Student: What surface does this antibody Fv cover on the anti-sigma factor antagonist from Petrotogaceae?

Target: MDFTVDFSEKDSYYLIKVEGEIDAYHSATFKQKVKEKFAEPKFTKFVIDMSAVSYIDSAGLGAVVSLLKEARNLNKELVLAGLQSQVRKIFEMTKLDKIVKIVDTVEEA

Starting Fv: VH: QVQLVQSGAEVKKPGSSVKVSCKASGGTFNIYDIHWVRQAPGQGLEWIGRIFPLVLTANYNQKFKGRATITADKSTSTAYMELSSLRSEDTAVYYCARDDSIEGGYLAYWGQGTLVTVSS VL: QIQLTQSPSSLSASVGDRVTITCSASSSSTSLYWYQQKPGKAPKAWIYYISNLVSGVPSRFSGSGSGTDYTLTISSLQPEDFATYYCQQTGRRTATFGGGTKVEIK

Folding the sequences together gives this model.
Amino acid sequence: MDFTVDFSEKDSYYLIKVEGEIDAYHSATFKQKVKEKFAEPKFTKFVIDMSAVSYIDSAGLGAVVSLLKEARNLNKELVLAGLQSQVRKIFEMTKLDKIVKIVDTVEEA
Amino acid sequence: QVQLVQSGAEVKKPGSSVKVSCKASGGTFNIYDIHWVRQAPGQGLEWIGRIFPLVLTANYNQKFKGRATITADKSTSTAYMELSSLRSEDTAVYYCARDDSIEGGYLAYWGQGTLVTVSS
Amino acid sequence: QIQLTQSPSSLSASVGDRVTITCSASSSSTSLYWYQQKPGKAPKAWIYYISNLVSGVPSRFSGSGSGTDYTLTISSLQPEDFATYYCQQTGRRTATFGGGTKVEIK
Repeated sequence: MDFTVDFSEKDSYYLIKVEGEIDAYHSATFKQKVKEKFAEPKFTKFVIDMSAVSYIDSAGLGAVVSLLKEARNLNKELVLAGLQSQVRKIFEMTKLDKIVKIVDTVEEA
Repeated sequence: QVQLVQSGAEVKKPGSSVKVSCKASGGTFNIYDIHWVRQAPGQGLEWIGRIFPLVLTANYNQKFKGRATITADKSTSTAYMELSSLRSEDTAVYYCARDDSIEGGYLAYWGQGTLVTVSS
Repeated sequence: QIQLTQSPSSLSASVGDRVTITCSASSSSTSLYWYQQKPGKAPKAWIYYISNLVSGVPSRFSGSGSGTDYTLTISSLQPEDFATYYCQQTGRRTATFGGGTKVEIK
């Protein structure tokens, strides 16, 4: 399965579409590509669409925490959208769902 | 502070099994990978496998698949590595290590090592 | 499956020398790390993501990489740098260590 990170601009936020597995192999690339977009000046809100993310492990969770810390340091808002059930369970088990905003669909962001 | 404390040294006969424990303290156990790495006398580091304790998913170096079993017990914050069908070349110091997945995914915390000696 | 080849396997150098250790991988990745190990001790993480120093690592150390070739450099070797250095690369769910480079003080 190919791992991709695609950036687009919406009416009031930036959308980052991620596909594949956020694991130890891809987590550095995932972090780098998202952090690069935090420099974009038009909006402070970033929505990561994770609806095509099928797997996340310790490295992937660490990447999300790192991005949340960076966004907060830059006064940017980070929202995760569309978590598959197995991925969402991991966020709930770790209580990360209490510190990062998670919505069911990108439209709700 | 995170500490990893491993079980004591073992002397084993060829053909037997060994199970090494790694108890974590001073941090969250189940959300970080625990890795197992060994080092034969005078040799380099060799990765055996890892476990993600939150969901108990383990992955192995192909060399050890079929002989190595890595497990975890969340209630005691302890990971285990069992190696079966031991041979003299399995004599090594066995380390557990926890990653730092937030900063960079490197193996940040290491146990003290467990010497396993396989001799007849 | 990732293959890592370190060179040289050992070297001797004098205090103050510039030392370079190389690590060649079968595939490129930003998940490339370096570890320092002294005799009788567990390894210590040294460099992560090719070029970032772990906290507490002296600034005379640096890491770089291009394609599948990676280096660790000590700009001015000190007596406490006598150790074996390992590169490590992470695959999707696996990891691989290089064979190590032993740095001896001449």

Tutor: It covers a loop-and-helix stretch from Glu21 to Lys31, another from Tyr55 to Ser66, and a largely hydrophobic helical patch from Ile90 to Leu96. Target residues have no prefix, H: and L: mark the binder's heavy and light chains, and numbering is sequential along each chain. All structures and outcomes here are computed, with no binder made or tested.

Student: What about valine in place of L:Gly91 and tyrosine in place of L:Arg92?

Tutor: The glycine grazes Ala24 and Tyr25; the arginine forms a salt bridge with Glu21 and rests against Tyr25 and His26. Predicted affinity falls, so the start remains the incumbent. The candidate cannot be placed reliably, perhaps because tyrosine lacks the charge.

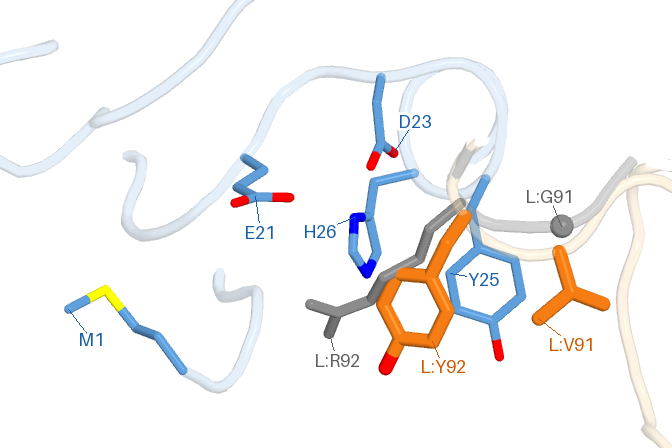
Swaps to L:Val91 and L:Tyr92 near Glu21, Tyr25 and His26, with old side chains gray, new ones orange and target residues blue. Dashes in these pictures mark polar contacts in a single prediction; the discussion ignores those that don't recur across predictions.

Student: And asparagine in place of H:Asp99?

Tutor: The aspartate scarcely reaches Ser58. Predicted affinity rises sharply, making this the incumbent. Asparagine hydrogen-bonds to Ser58, while H:Phe29 gains contact with Val65 and H:Ile31 with Leu61. A neutral amide may suit these particular surroundings better.

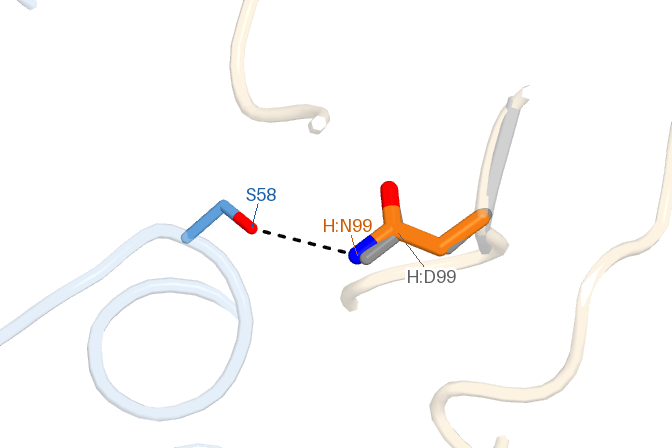
Asparagine in place of H:Asp99, beside Ser58.

Student: Tyrosine in place of L:Ser28, with tryptophan in place of L:Arg93?

Tutor: The serine's backbone hydrogen-bonds to Tyr25; the arginine pairs with Glu21 and touches Tyr55. The calculation strongly disfavors this candidate and gives no dependable arrangement. Lost charge or added bulk could be responsible.

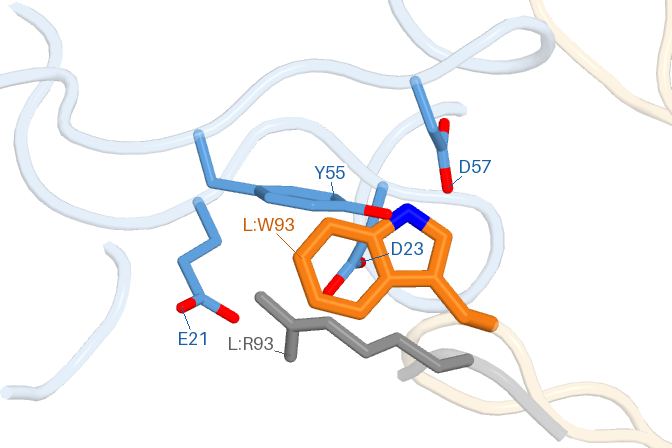
Tryptophan in place of L:Arg93, overlaid on the incumbent's pose near Glu21 and Tyr55.

Student: How about lysine in place of L:Tyr49 and serine in place of L:Arg92?

Tutor: The tyrosine lies against Ala28; the arginine pairs with Glu21 and contacts Asp23, Tyr25 and His26. Predicted binding is greatly reduced. Placement is uncertain, and either the missing ring or the missing salt bridge might matter.

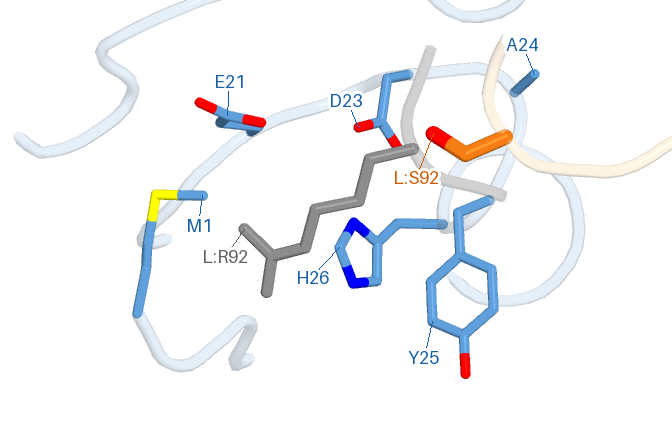
Serine in place of L:Arg92, near Glu21, Asp23 and Tyr25.

Student: Valine in place of H:Ile31, arginine in place of H:Asn99 and serine in place of L:Arg93?

Tutor: The isoleucine nestles among Ser58, Leu61, Thr94 and Leu96, the asparagine bonds to Ser58, and L:Arg93 pairs with Glu21. This comes out far behind in the prediction. Without a trustworthy structure, the three effects cannot be separated.

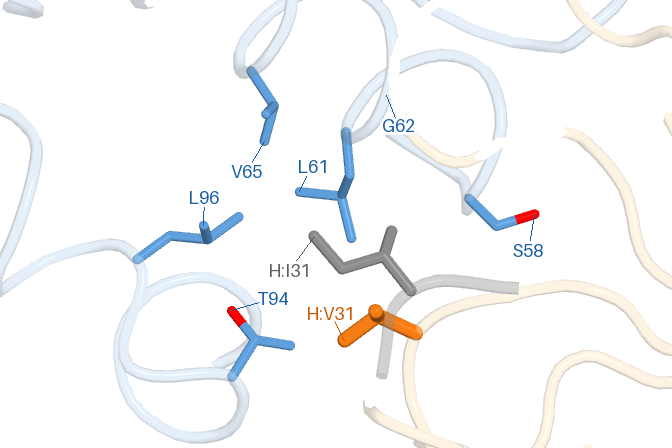
Valine in place of H:Ile31, near Leu61, Thr94 and Leu96.

Student: What does glutamate in place of L:Thr90 do?

Tutor: The threonine just brushes Ala24 and Tyr25. The predicted effect is strongly negative. No clear binding geometry emerges, so contacts cannot explain why glutamate fares poorly in this incumbent.

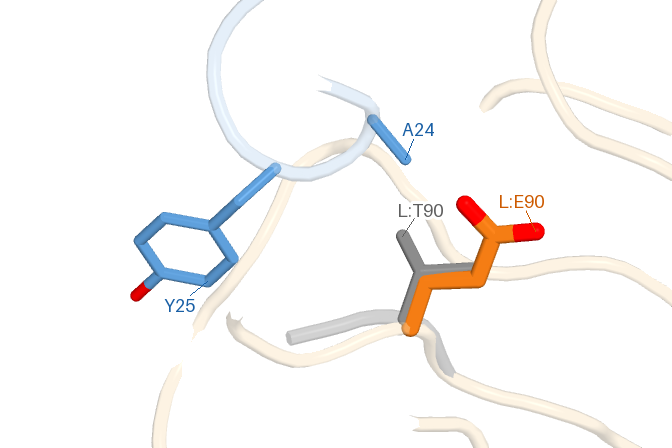
Glutamate in place of L:Thr90, beside Ala24 and Tyr25.

Student: And methionine in place of H:Ser101?

Tutor: The serine hydrogen-bonds to the Ser58 backbone. Predicted affinity falls steeply. Methionine reaches Leu61 and Gly62, but H:Ile31 and H:Phe52 lose Leu61, and H:Asp33 approaches the like-charged Asp57. The longer side chain probably crowds its neighbors.

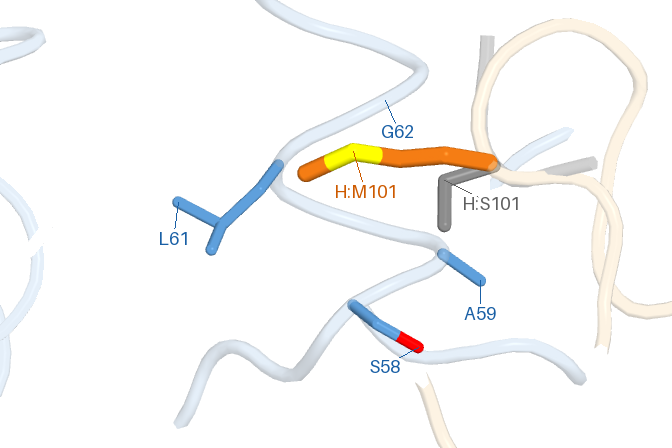
Methionine in place of H:Ser101, near Ser58, Leu61 and Gly62.

Student: Alanine in place of H:Phe29, with glutamine in place of both H:Ile31 and H:Ile102?

Tutor: H:Phe29 touches Val65, H:Ile31 the patch around Leu61 and Thr94, and H:Ile102 both Val65 and Ser66. This is heavily disfavored by the calculation. Alanine makes no lasting contact, H:Gln31 retains only Thr94, and H:Gln102 only a backbone bond to Lys31. Lost hydrophobic packing is the likely cost.

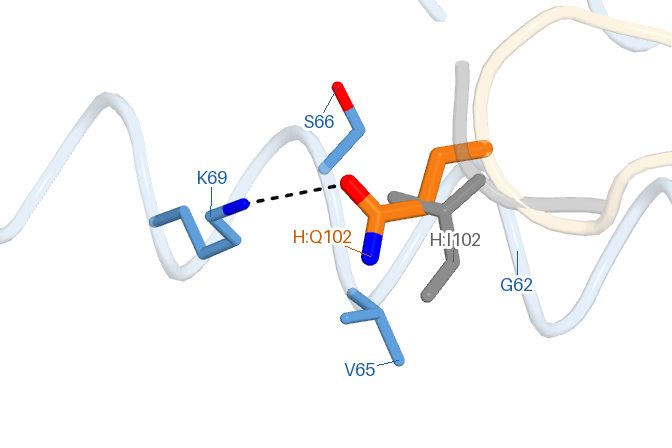
Glutamine in place of H:Ile102, near Val65 and Ser66.

Student: What of threonine in place of H:Ile31 and serine in place of L:Arg92?

Tutor: The isoleucine sits against Leu61 and its neighbors, and the arginine pairs with Glu21. Predicted binding is much reduced, leaving the H:Asn99 design as incumbent. The pose is unresolved; smaller polar residues plausibly sacrifice both packing and charge pairing.

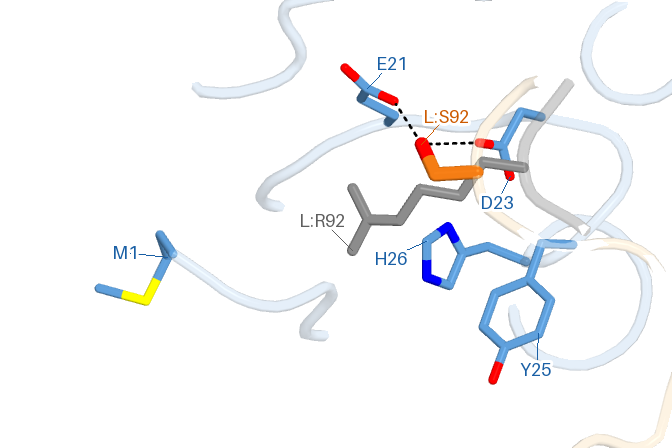
Serine in place of L:Arg92, near Glu21, Tyr25 and His26.

Student: Valine in place of H:Leu54 and serine in place of L:Thr30?

Tutor: The leucine contacts Thr94, while the threonine skims Ala28 and Thr29. This comes out ahead in the prediction, and both swaps carry forward. Valine meets Met93 as well as Thr94; serine only grazes Ala28. A snugger hydrophobic fit may help, though neither swap is isolated.

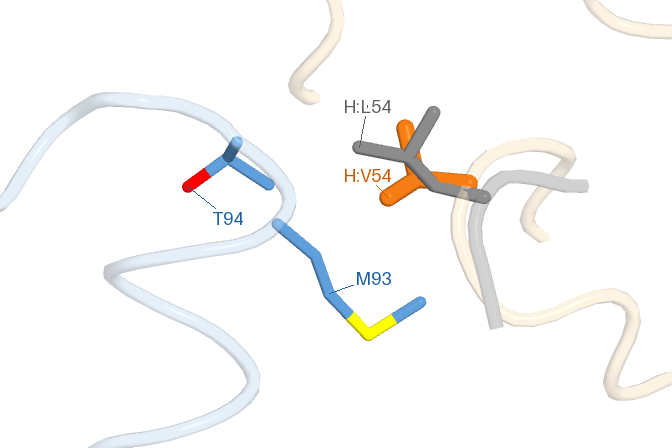
Valine in place of H:Leu54, beside Met93 and Thr94.

Student: Glutamate in place of H:Ile31, histidine in place of H:Ser101 and lysine in place of L:Arg93?

Tutor: In this incumbent, the isoleucine contacts Leu61, Thr94 and Leu96, the serine skims the helix around Gly62, and the arginine bridges Glu21 and Asp23. Predicted affinity falls a long way. The complex is uncertain, but charge on a hydrophobic patch, crowding, or lysine's different hydrogen bonding could each contribute.

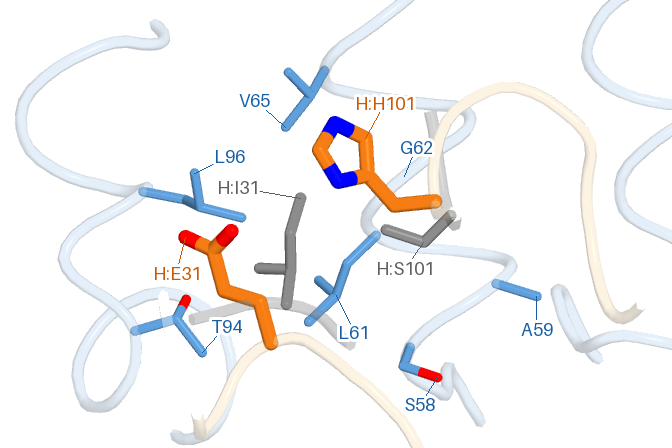
Swaps to H:Glu31 and H:His101, near Ser58, Leu61 and Gly62.

Student: How about leucine in place of H:Tyr32 and aspartate in place of H:Glu103?

Tutor: The tyrosine hardly meets Ser58, and the glutamate's backbone bonds to Lys31. The predicted effect is markedly negative. Aspartate gains a salt bridge to Lys31, but H:Ile102 loses Val65 and H:Asp33 nears Asp57, which may outweigh it.

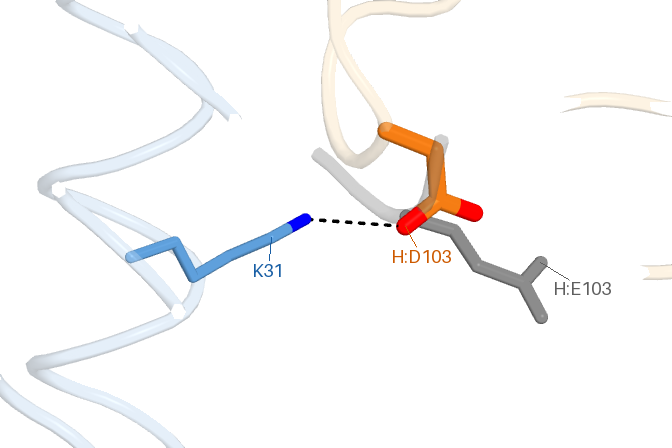
Aspartate in place of H:Glu103, beside Lys31.

Student: Methionine in place of L:Ser30, tyrosine in place of L:Arg92 and alanine in place of L:Arg93?

Tutor: The serine brushes Ala28, and each arginine pairs with Glu21 and Asp23. The calculation strongly disfavors the set. Methionine settles against Ala28, tyrosine merely grazes Asp23 and Tyr25, and alanine holds no contact. Losing the salt bridges probably dominates.

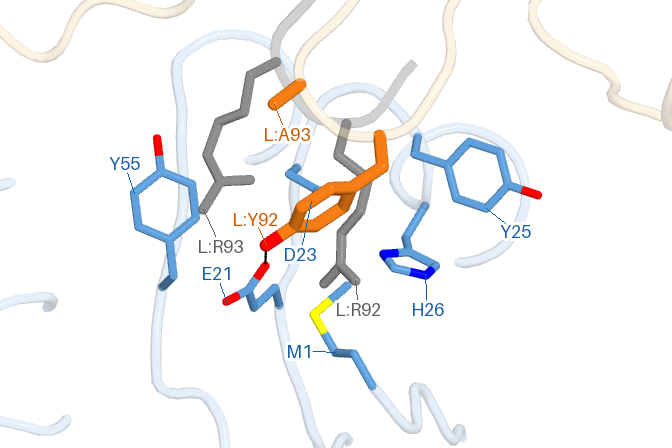
Swaps to L:Tyr92 and L:Ala93, near Glu21, Asp23 and Tyr55.

Student: Aspartate in place of H:Asn99, tyrosine in place of H:Gly105 and glutamate in place of L:Thr90?

Tutor: Here the asparagine only brushes Ser58, the glycine has no stable contact, and the threonine skims Ala24 and Tyr25. Predicted binding is improved, and all three enter the incumbent. Tyrosine lies against Ala24 and Ala59, glutamate meets Ala24, and aspartate remains marginal at Ser58.

Earlier, aspartate trails asparagine and the glutamate alone is disfavored, so context seems to matter. The ring covering two small alanines may compensate, but no candidate isolates it.

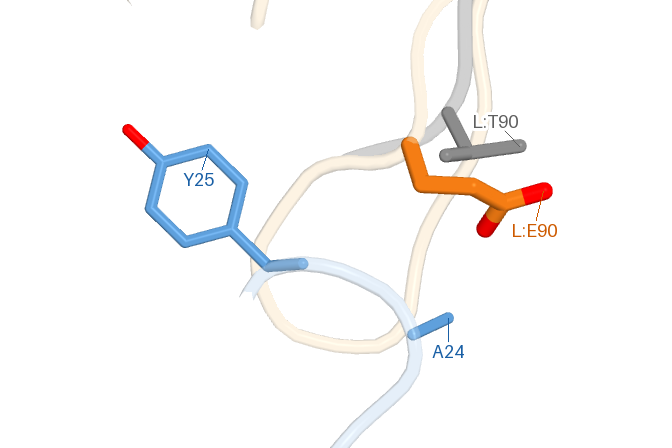
Glutamate in place of L:Thr90, near Ala24 and Tyr25.

Student: Proline in place of H:Ser101, isoleucine in place of L:Ser30 and leucine in place of L:Ser31?

Tutor: H:Ser101 hydrogen-bonds to Ser58, L:Ser30 grazes Ala28 and Thr29, and L:Ser31 bonds to the backbones of Ala24 and Tyr25. Predicted affinity falls. Proline contacts Gly62, leucine rests on Tyr25, and isoleucine just reaches that ring. This packing apparently cannot repay the lost hydrogen bonds.

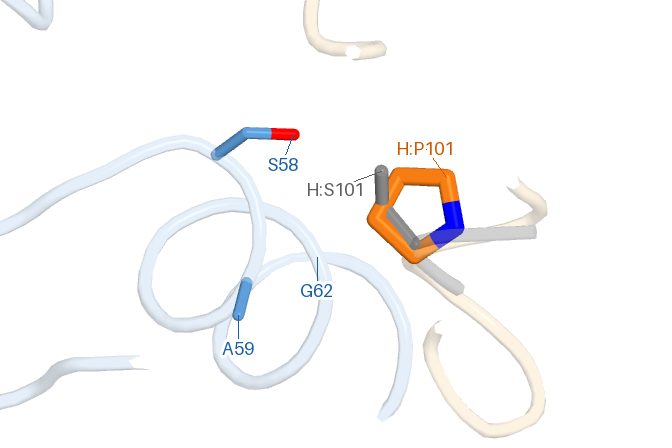
Proline in place of H:Ser101, near Ser58, Ala59 and Gly62.

Student: Which design leads overall?

Tutor: The one carrying H:Val54, H:Tyr105, L:Ser30 and L:Glu90, with H:Asp99 restored. It comes out far ahead of the start in the prediction, with a confidently modelled interface.

Its sequence: VH: QVQLVQSGAEVKKPGSSVKVSCKASGGTFNIYDIHWVRQAPGQGLEWIGRIFPVVLTANYNQKFKGRATITADKSTSTAYMELSSLRSEDTAVYYCARDDSIEGYYLAYWGQGTLVTVSS VL: QIQLTQSPSSLSASVGDRVTITCSASSSSSSLYWYQQKPGKAPKAWIYYISNLVSGVPSRFSGSGSGTDYTLTISSLQPEDFATYYCQQEGRRTATFGGGTKVEIK

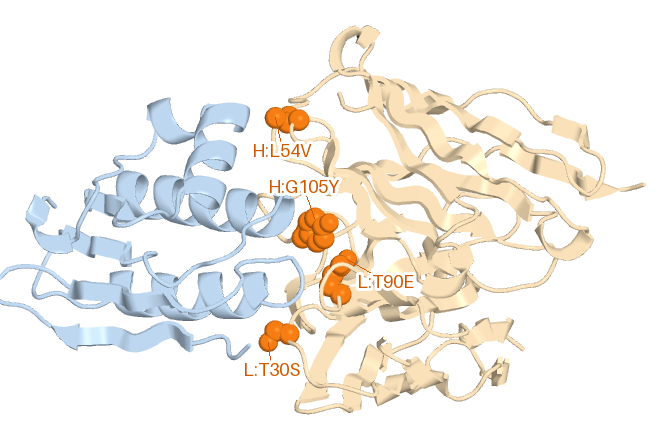
The final complex, with the target pale blue, the binder pale orange and side chains differing from the start as orange spheres.

Student: So what does this target want from a binder?

Tutor: The predictions favor positive L:Arg92 and L:Arg93 facing Glu21 and Asp23, and hydrophobic H:Ile31 and H:Ile102 around Leu61 and Val65, though that evidence comes from combined swaps. H:Phe52, H:Val54 and H:Val55 extend the nonpolar cover over Ile90, Met93 and Thr94. Small hydroxyl side chains suit H:Ser101 and L:Ser31, and H:Tyr105 with L:Glu90 at Ala24 is favored as part of a set with H:Asp99.

They argue against removing the arginines, making the isoleucines polar, enlarging H:Ser101, introducing L:Glu90 alone, or pushing H:Asp33 toward Asp57.